The target is a bacterial DUF1311 domain-containing protein, or possibly one domain of it.

Target sequence: MRAVIFILSLLALPLSAKNHPTAECRWLYDRMAALKLAIKQGDALGTREELARWQVEFHNKQCHQYDY

Starting antibody Fv, with VH and VL each numbered sequentially along the chain: VH: QVQLQESGPGLVKPSETLSLTCTVSGGSISNSLYSWVRQPPGKGLEWIGYISSSGFTNYNPSLKSRLTISVDMSKSQFSLTLSSATAADTAVYYCARHGITSDEIDKLYWGQGTLVTVSS VL: DIVMTQSPLSLPVTPGEPASISCRSSQSLQMPSGNNYLAWYLQKPGQSPQLLIYLASNRDSGVPDRFSGSGSGTDFTLKISRVEAEDVGVYYCMQNLLLQLTFGQGTRLEIK

Predicted structure:
Amino acid sequence: MRAVIFILSLLALPLSAKNHPTAECRWLYDRMAALKLAIKQGDALGTREELARWQVEFHNKQCHQYDY
Amino acid sequence: QVQLQESGPGLVKPSETLSLTCTVSGGSISNSLYSWVRQPPGKGLEWIGYISSSGFTNYNPSLKSRLTISVDMSKSQFSLTLSSATAADTAVYYCARHGITSDEIDKLYWGQGTLVTVSS
Amino acid sequence: DIVMTQSPLSLPVTPGEPASISCRSSQSLQMPSGNNYLAWYLQKPGQSPQLLIYLASNRDSGVPDRFSGSGSGTDFTLKISRVEAEDVGVYYCMQNLLLQLTFGQGTRLEIK
Repeated sequence: MRAVIFILSLLALPLSAKNHPTAECRWLYDRMAALKLAIKQGDALGTREELARWQVEFHNKQCHQYDY
Repeated sequence: QVQLQESGPGLVKPSETLSLTCTVSGGSISNSLYSWVRQPPGKGLEWIGYISSSGFTNYNPSLKSRLTISVDMSKSQFSLTLSSATAADTAVYYCARHGITSDEIDKLYWGQGTLVTVSS
Repeated sequence: DIVMTQSPLSLPVTPGEPASISCRSSQSLQMPSGNNYLAWYLQKPGQSPQLLIYLASNRDSGVPDRFSGSGSGTDFTLKISRVEAEDVGVYYCMQNLLLQLTFGQGTRLEIK
């Protein structure tokens, strides 16, 4: 019985409340998305290095905790 | 408040190196991004490149082969050099601070600009 | 790179009349956040560019409410509800989606 309740609780969490990002984390998220798109389109002018820098900042500011 | 002031020689001879400095005052240059932008007289704005306080750079491809941007943290300065200057490099040169923190997002703060003329 | 195209390039206006400036980008400036990374600048004669509008529609501090920005994706508009003599200068749109900044050609607003 306890394992079933635990499984149902885990399945419910993805459908619940949104954790809104700060303005800074949203800027970083958008920034990284734009650079990934540019890389897909063949832009190689330091774009990969710039993406790597902003990914480090995203991690250091714990931006992964939010729902985008 | 953070202030930006461009400085350097107003006249550069063809084939010589154009050199400019942006001095940042009224605040820290740490965790910041700075661009150089130029405007030929009577013309539009052209982005030159940016530098972070950690020295990470990105350059306009049309200028990259002649361009160096550097930072001197001890002087709170960013510098621009453009080698093999031609008349096409005559412009007002601006440094600009990128607003990348929560209260400054998507804003660009400009210096006053300095005219550089490339002429014999 | 992202090409920014403004129209008109020359805009003579009678004082008190409205003005409208169009800016189009070669790719969408809208990100999953809903933000549109498009700014409008005014360069008055002999001055550096000054920020008017950021994130497509937000007025910067101290900018009169006769200035408004709108649009999304690839199509953006700056409107001046009643042009004043102090509004003379060149208006630029700028994308700040990529830090490789690109600008529109500029719209010269003049009093006729």

All structures and binding outcomes here are computed, with the outcomes judged from modelled interfaces rather than measured.

The first variant, VH S52D in CDR-H2, is predicted to strengthen binding. The starting design cannot be placed on the target with confidence, so the serine has no reliable contacts to compare. The new aspartate forms a salt bridge with the target's R53, and this pairing of opposite charges probably helps anchor the loop. The change is kept, making this the best design so far.

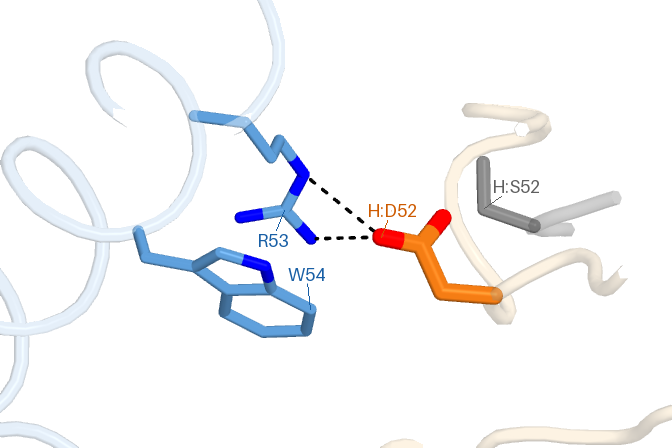
VH S52D is shown near the target's R53 and W54, with the old side chain gray, the new one orange and target residues blue, as in all the close-ups. These views use one predicted model apiece and draw its polar contacts as dashes; the discussion ignores those that don't recur across predictions.

With VL Q100P in CDR-L3, computed binding goes down sharply. The glutamine rests against the target's L45 and hydrogen-bonds to both the L45 backbone and the target's E50. Proline can donate neither bond and also restricts the loop's backbone, which may be why the variant has no dependable binding position. Glutamine stays.

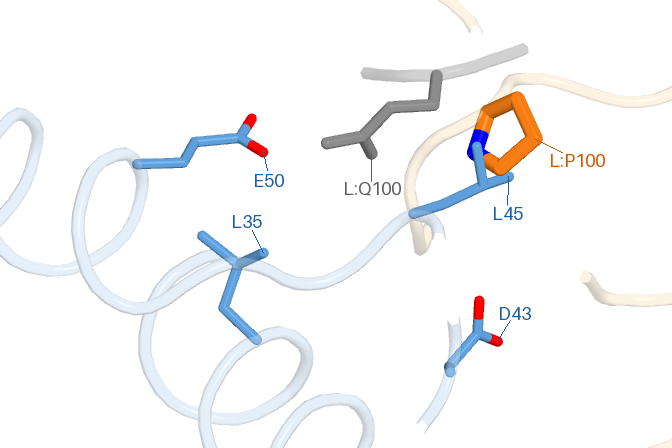
VL Q100P, laid onto the earlier design's pose, is shown with the target's L35, D43, L45 and E50.

VH L33V, in CDR-H1, is expected to give a weaker binder. Leucine lies against the target's W54, whereas valine, one carbon shorter, only grazes it. Both are hydrophobic, so the likely problem is reach: the smaller side chain covers less of the tryptophan ring. The change is dropped.

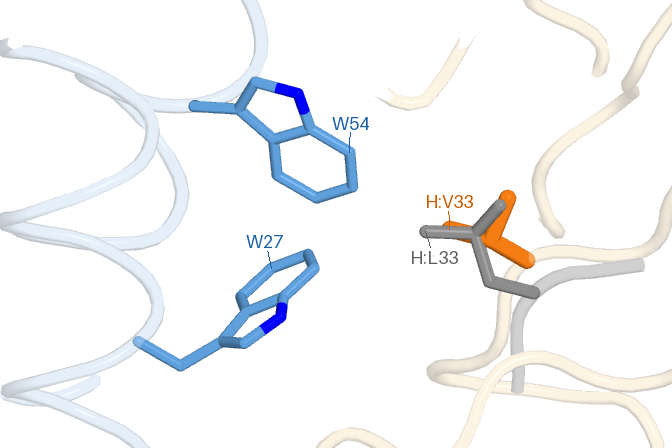
VH L33V is shown with the target's W27 and W54.

VL L99E is predicted to weaken binding greatly. This CDR-L3 leucine nestles among the target's W27, R31 and W54, and with glutamate in its place the complex can no longer be modelled confidently. A nearby arginine might seem to invite an acid, but burying a charge between tryptophans probably costs more than any pairing could repay. Leucine is retained.

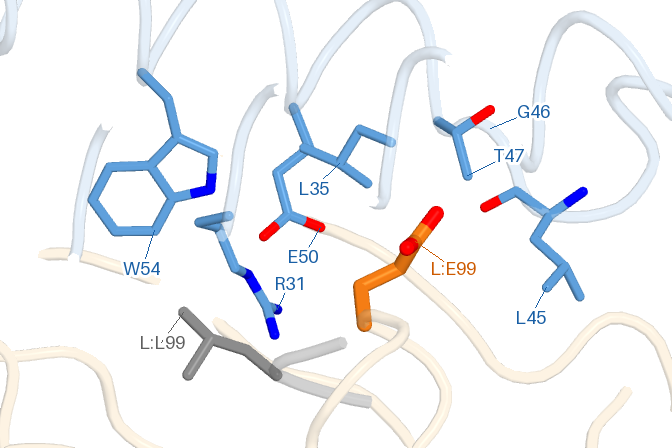
VL L99E is shown with target residues including R31, L35, E50 and W54.

Computed binding goes down with VH D52I. The isoleucine makes a hydrophobic contact with the target's W54, but the aspartate's salt bridge to the target's R53 is gone. The exchange suggests that the charge pair is worth more here than nonpolar contact, and aspartate remains.

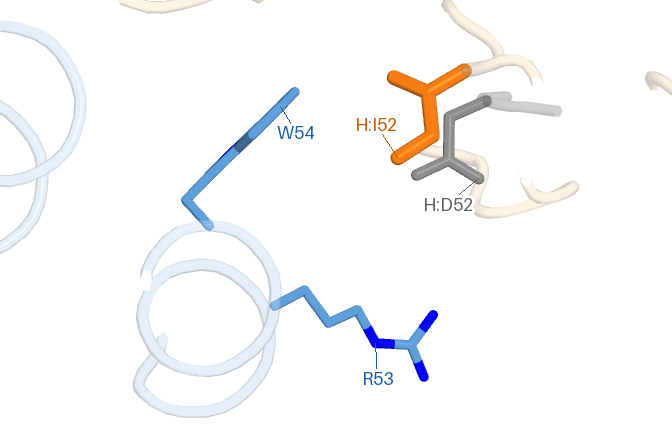
VH D52I is shown with the target's R53 and W54.

The variant carrying VL L101Y, in CDR-L3, is expected to be a stronger binder. Neither leucine nor tyrosine makes a consistent contact with the target, so direct contacts do not explain the gain. Elsewhere, VH S102 acquires a backbone hydrogen bond to the target's E24. The larger ring may act indirectly by adjusting how the loops sit against each other. This change joins VH S52D in the best design so far.

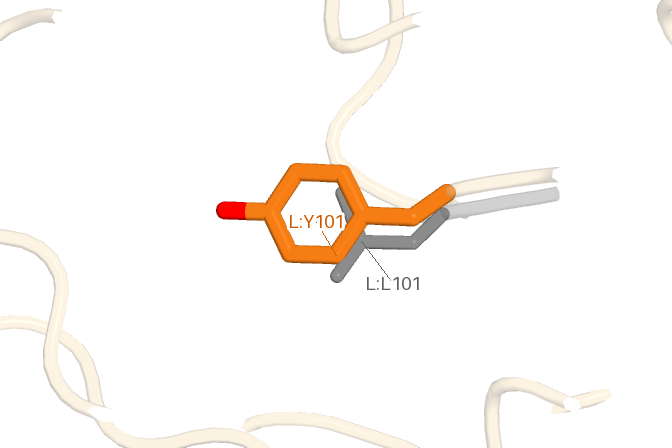
VL L101Y is shown with no target residue close enough to be drawn.

VH I100K, in CDR-H3, is predicted to weaken binding by a wide margin. The isoleucine only brushes the target's E24, and lysine, despite its complementary charge, finds no steady partner. Other parts of the interface loosen: VH Y50 no longer leans on the target's E50, VH N58 loses its hydrogen bond to that residue, and VL L99 leaves the target's R31. A charge here seems to disturb the overall fit, so it is not adopted.

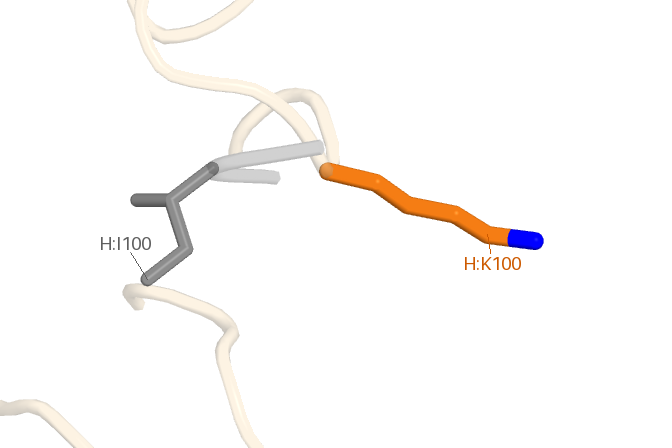
VH I100K is shown with the old binder laid onto the new pose and no target residue close enough to be drawn.

With VL L97V in CDR-L3, computed binding goes up. Valine preserves the backbone hydrogen bond to the target's R31 but gives up the leucine's contact with the target's A34. Next door, VL L98 now settles against the target's L35 and L45, while hydrogen bonds from VH N58 to the L45 backbone and from VL Q100 to the target's E50 disappear. The smaller side chain may let the loop seat better, although these mixed shifts leave the cause uncertain. The best design so far now carries VH S52D + VL L101Y + VL L97V.

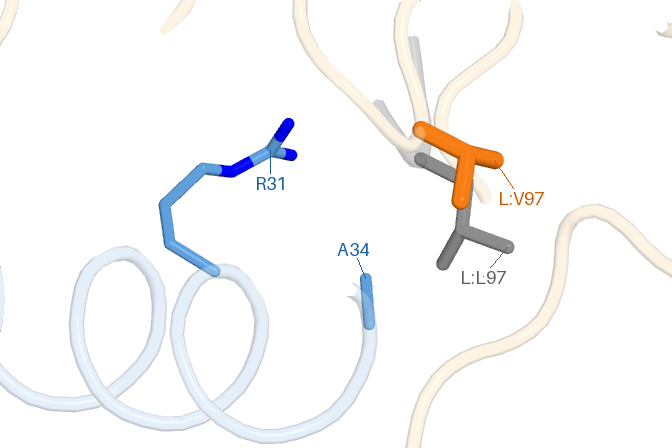
VL L97V is shown with the target's R31 and A34.

VL S33D, in CDR-L1, is expected to make a much weaker binder. The serine sits against the target's R26 and hydrogen-bonds to the target's D30 through both backbone and side chain. With aspartate, the model finds no convincing placement for the antibody. Swapping a hydroxyl for a negative charge beside D30 probably creates repulsion that R26 cannot offset. Serine is kept.

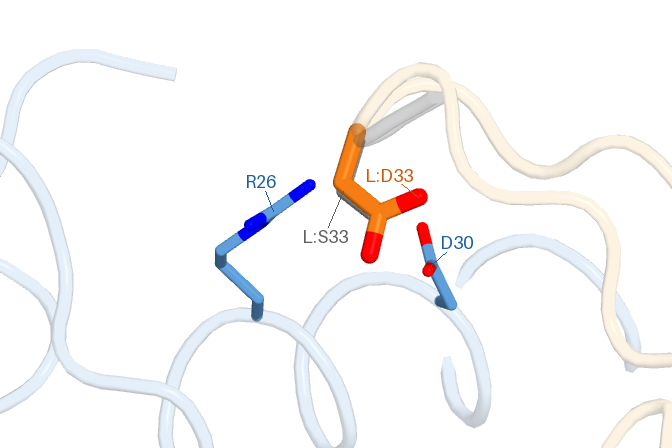
VL S33D, laid onto the earlier design's pose, is shown with the target's R26 and D30.

Computed binding falls steeply with VL L98Y. Leucine fits a hydrophobic patch formed by the target's A34, L35, A38 and L45, while tyrosine merely skims the target's R31. The interface rearranges, with VH Y50, K64 and I100 picking up contacts to the target's R31, L45 and W54, respectively. Meanwhile, VH F56 parts from the target's E50 and VH D106 from its W27. The ring is probably too bulky for the patch, and the change is discarded.

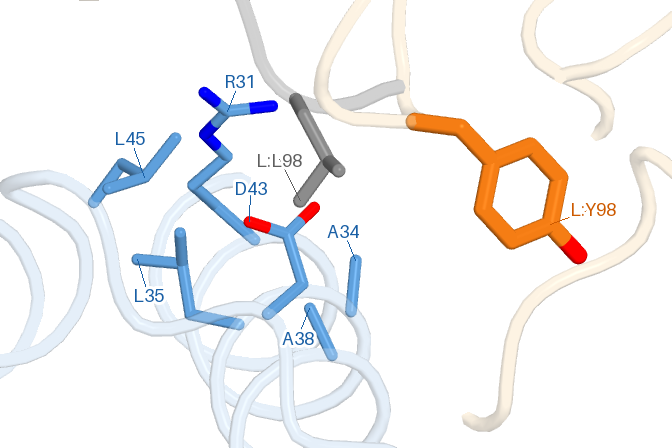
VL L98Y is shown with the target's R31, A34, L35, A38, D43 and L45.

VL N35S, in CDR-L1, leaves predicted binding about the same. Asparagine lightly touches the target's R26 and D30, and serine reaches only D30, so little is at stake locally. VH D106 gains a salt bridge to the target's R31, while VH I105 slips off the target's A23 and VL L98 off its L35 and L45. These shifts may roughly cancel, and the best design so far stands.

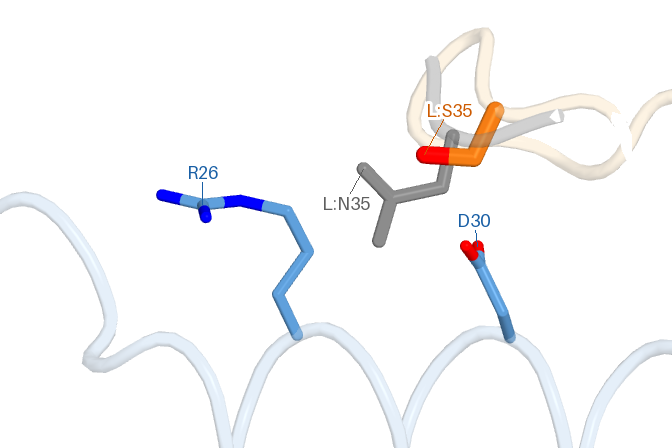
VL N35S is shown with the target's R26 and D30.

Computed binding holds about level with VH N58S in CDR-H2. The asparagine hydrogen-bonds to the target's E50, which the shorter serine only just reaches. That bond appears dispensable, perhaps because water can satisfy the same polar groups. With nothing gained, asparagine stays.

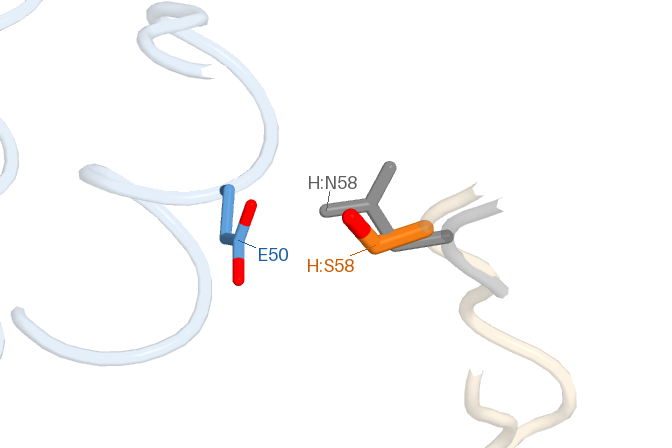
VH N58S is shown with the target's E50.

VH S102L, in CDR-H3, is predicted to weaken binding substantially. Serine lies against the target's E24 and makes a backbone hydrogen bond to it; leucine touches both E24 and the target's A23 but loses the bond. VH I100 and D106 also lose their close fit against the target's W27, and VH I105 leaves A23. VL Q100 gains a hydrogen bond to the backbone of the target's L45, evidently too little to compensate. The extra bulk probably pushes CDR-H3 out of place, and serine is retained.

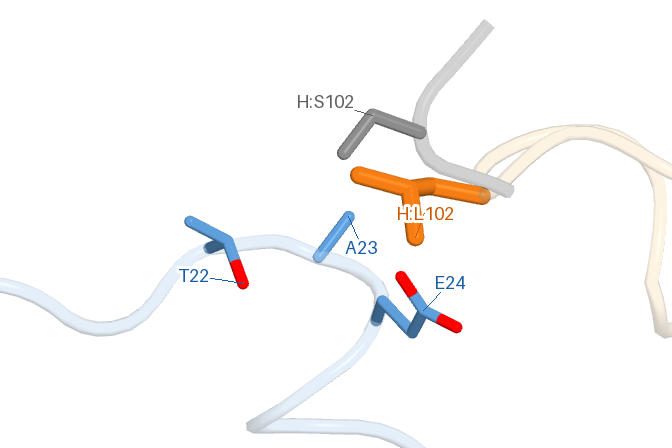
VH S102L is shown with the target's T22, A23 and E24.

The VH D52W variant is expected to be a far weaker binder. Like isoleucine before it, tryptophan contacts the target's W54 at the price of the salt bridge to the target's R53. The larger penalty may reflect the difficulty of accommodating so big a ring. Aspartate, which has now outperformed serine and both hydrophobic replacements, is kept.

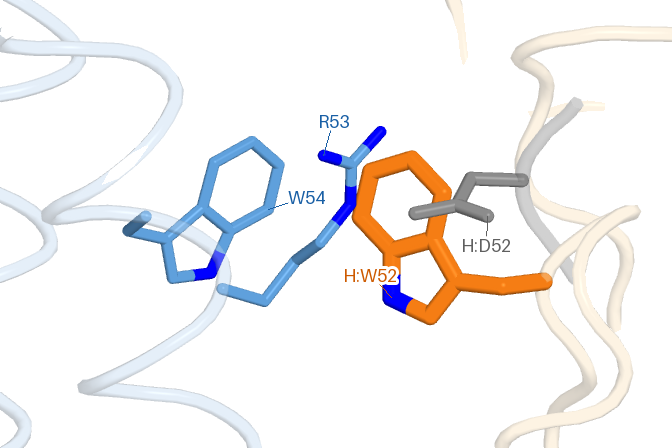
VH D52W is shown with the target's R53 and W54.

For VH T101S in CDR-H3, computed binding is essentially unchanged. Both residues make only glancing contact with the target's E24, so the threonine's methyl group seems to matter little. VH I100 gains contact with the target's W54 and VH D106 forms a salt bridge with its R31, while VH I105 loses the target's A23 and VL L98 loses its L35 and L45. The change is not carried forward.

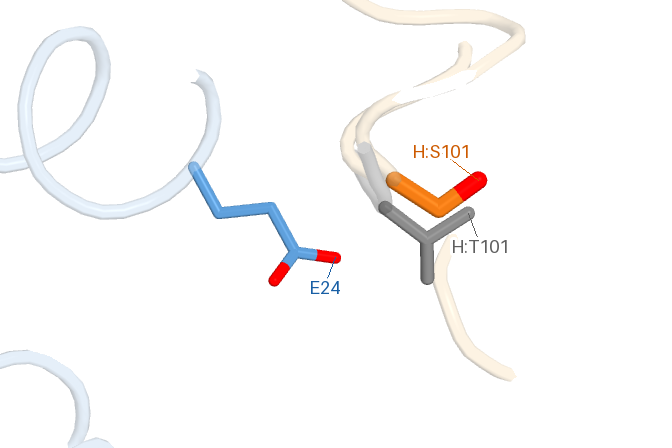
VH T101S is shown with the target's E24.

Computed binding drops heavily with VL L99P. Of the leucine's partners on the target, proline keeps R31 but loses W27 and W54. VL Y101 gains a hydrogen bond to R31, yet VH D106 lets go of W27 and VH S102 loses its backbone bond to the target's E24. Proline probably both underfills the site and reshapes the loop, with effects that spread to CDR-H3. Leucine remains.

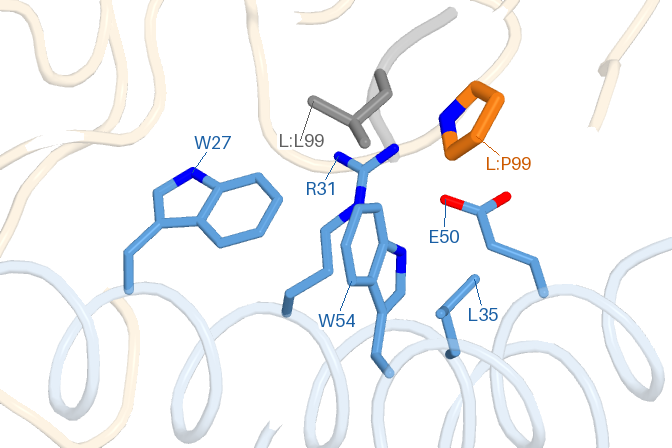
VL L99P is shown with the target's W27, R31, L35, E50 and W54.

VH Y50W, in CDR-H2, is predicted to bind about as well as the best design so far. Tyrosine rests against the target's E50 and hydrogen-bonds to it. Tryptophan keeps the close contact, drops the bond and extends to the target's W54. This looks like an even trade of a polar interaction for more aromatic surface, and tyrosine is left in place.

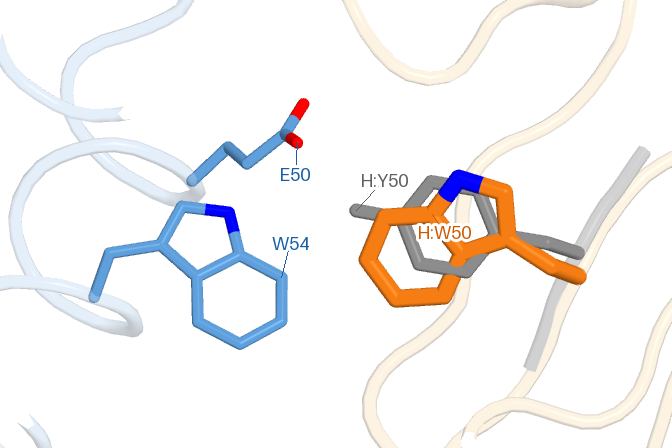
VH Y50W is shown with the target's E50 and W54.

VL L99V is expected to yield a weaker binder. Valine loses the leucine's contacts with the target's W27, R31 and W54 and only faintly touches its E50. The neighbouring VL L98 and Q100 also come away from the target's L45. Together with the glutamate and proline results, this suggests that the site needs a side chain that is both nonpolar and long enough to fill it. The change is set aside.

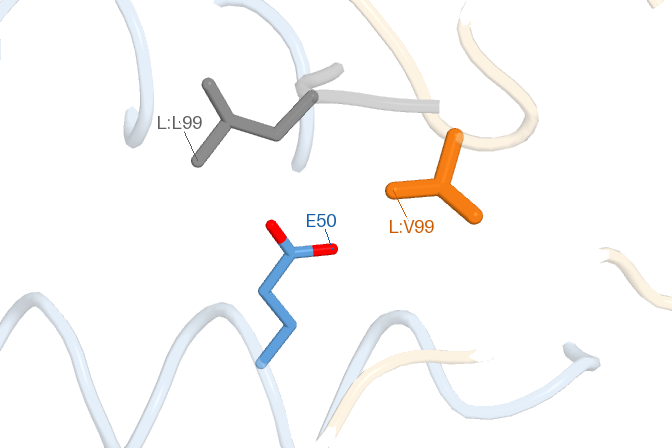
VL L99V is shown with the target's E50, with the old binder laid onto the new pose.

The best design overall carries VH S52D + VL L97V + VL L101Y. It is predicted to bind far more strongly than the starting design, and its modelled interface is moderately confident.

Final sequence: VH: QVQLQESGPGLVKPSETLSLTCTVSGGSISNSLYSWVRQPPGKGLEWIGYIDSSGFTNYNPSLKSRLTISVDMSKSQFSLTLSSATAADTAVYYCARHGITSDEIDKLYWGQGTLVTVSS VL: DIVMTQSPLSLPVTPGEPASISCRSSQSLQMPSGNNYLAWYLQKPGQSPQLLIYLASNRDSGVPDRFSGSGSGTDFTLKISRVEAEDVGVYYCMQNVLLQYTFGQGTRLEIK

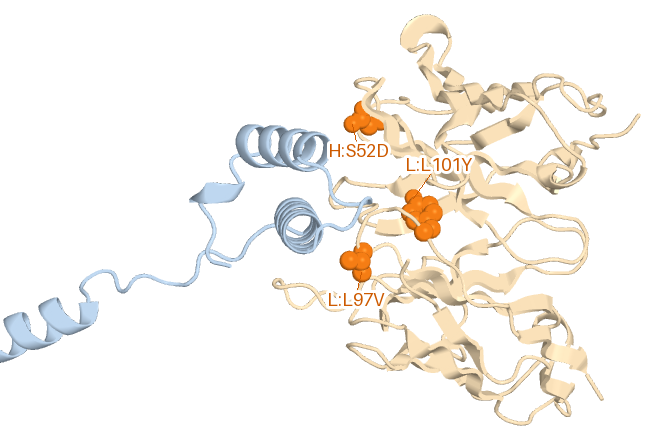
The whole final complex is shown with the target pale blue, the binder pale orange and the side chains that differ from the start as orange spheres.

Against this largely helical site, the predictions favor well-fitted hydrophobic side chains supported by specific polar contacts. Leucine suits VL 99, among the target's W27, R31 and W54; VL 98, against its A34, L35, A38 and L45; and VH 33, beside its W54. The preferred polar residues are aspartate at VH 52 for the target's R53, serine at VL 33 for its D30, serine at VH 102 beside its E24, and glutamine at VL 100 beside its L45. Isoleucine at VH 100 joins VH I105 and D106 around the target's W27 in the final model. Valine at VL 97 and tyrosine at VL 101 are also favored, probably for indirect effects on loop fit.

There is more freedom at VL 35, VH 58 and VH 101, which tolerate serine, and at VH 50, which accepts tyrosine or tryptophan. The predictions argue against an acid at VL 33 or VL 99, lysine at VH 100, proline at VL 99 or VL 100, shortening to valine at VH 33 or VL 99, added bulk at VL 98 or VH 102, and trading the VH 52 salt bridge for hydrophobic contact.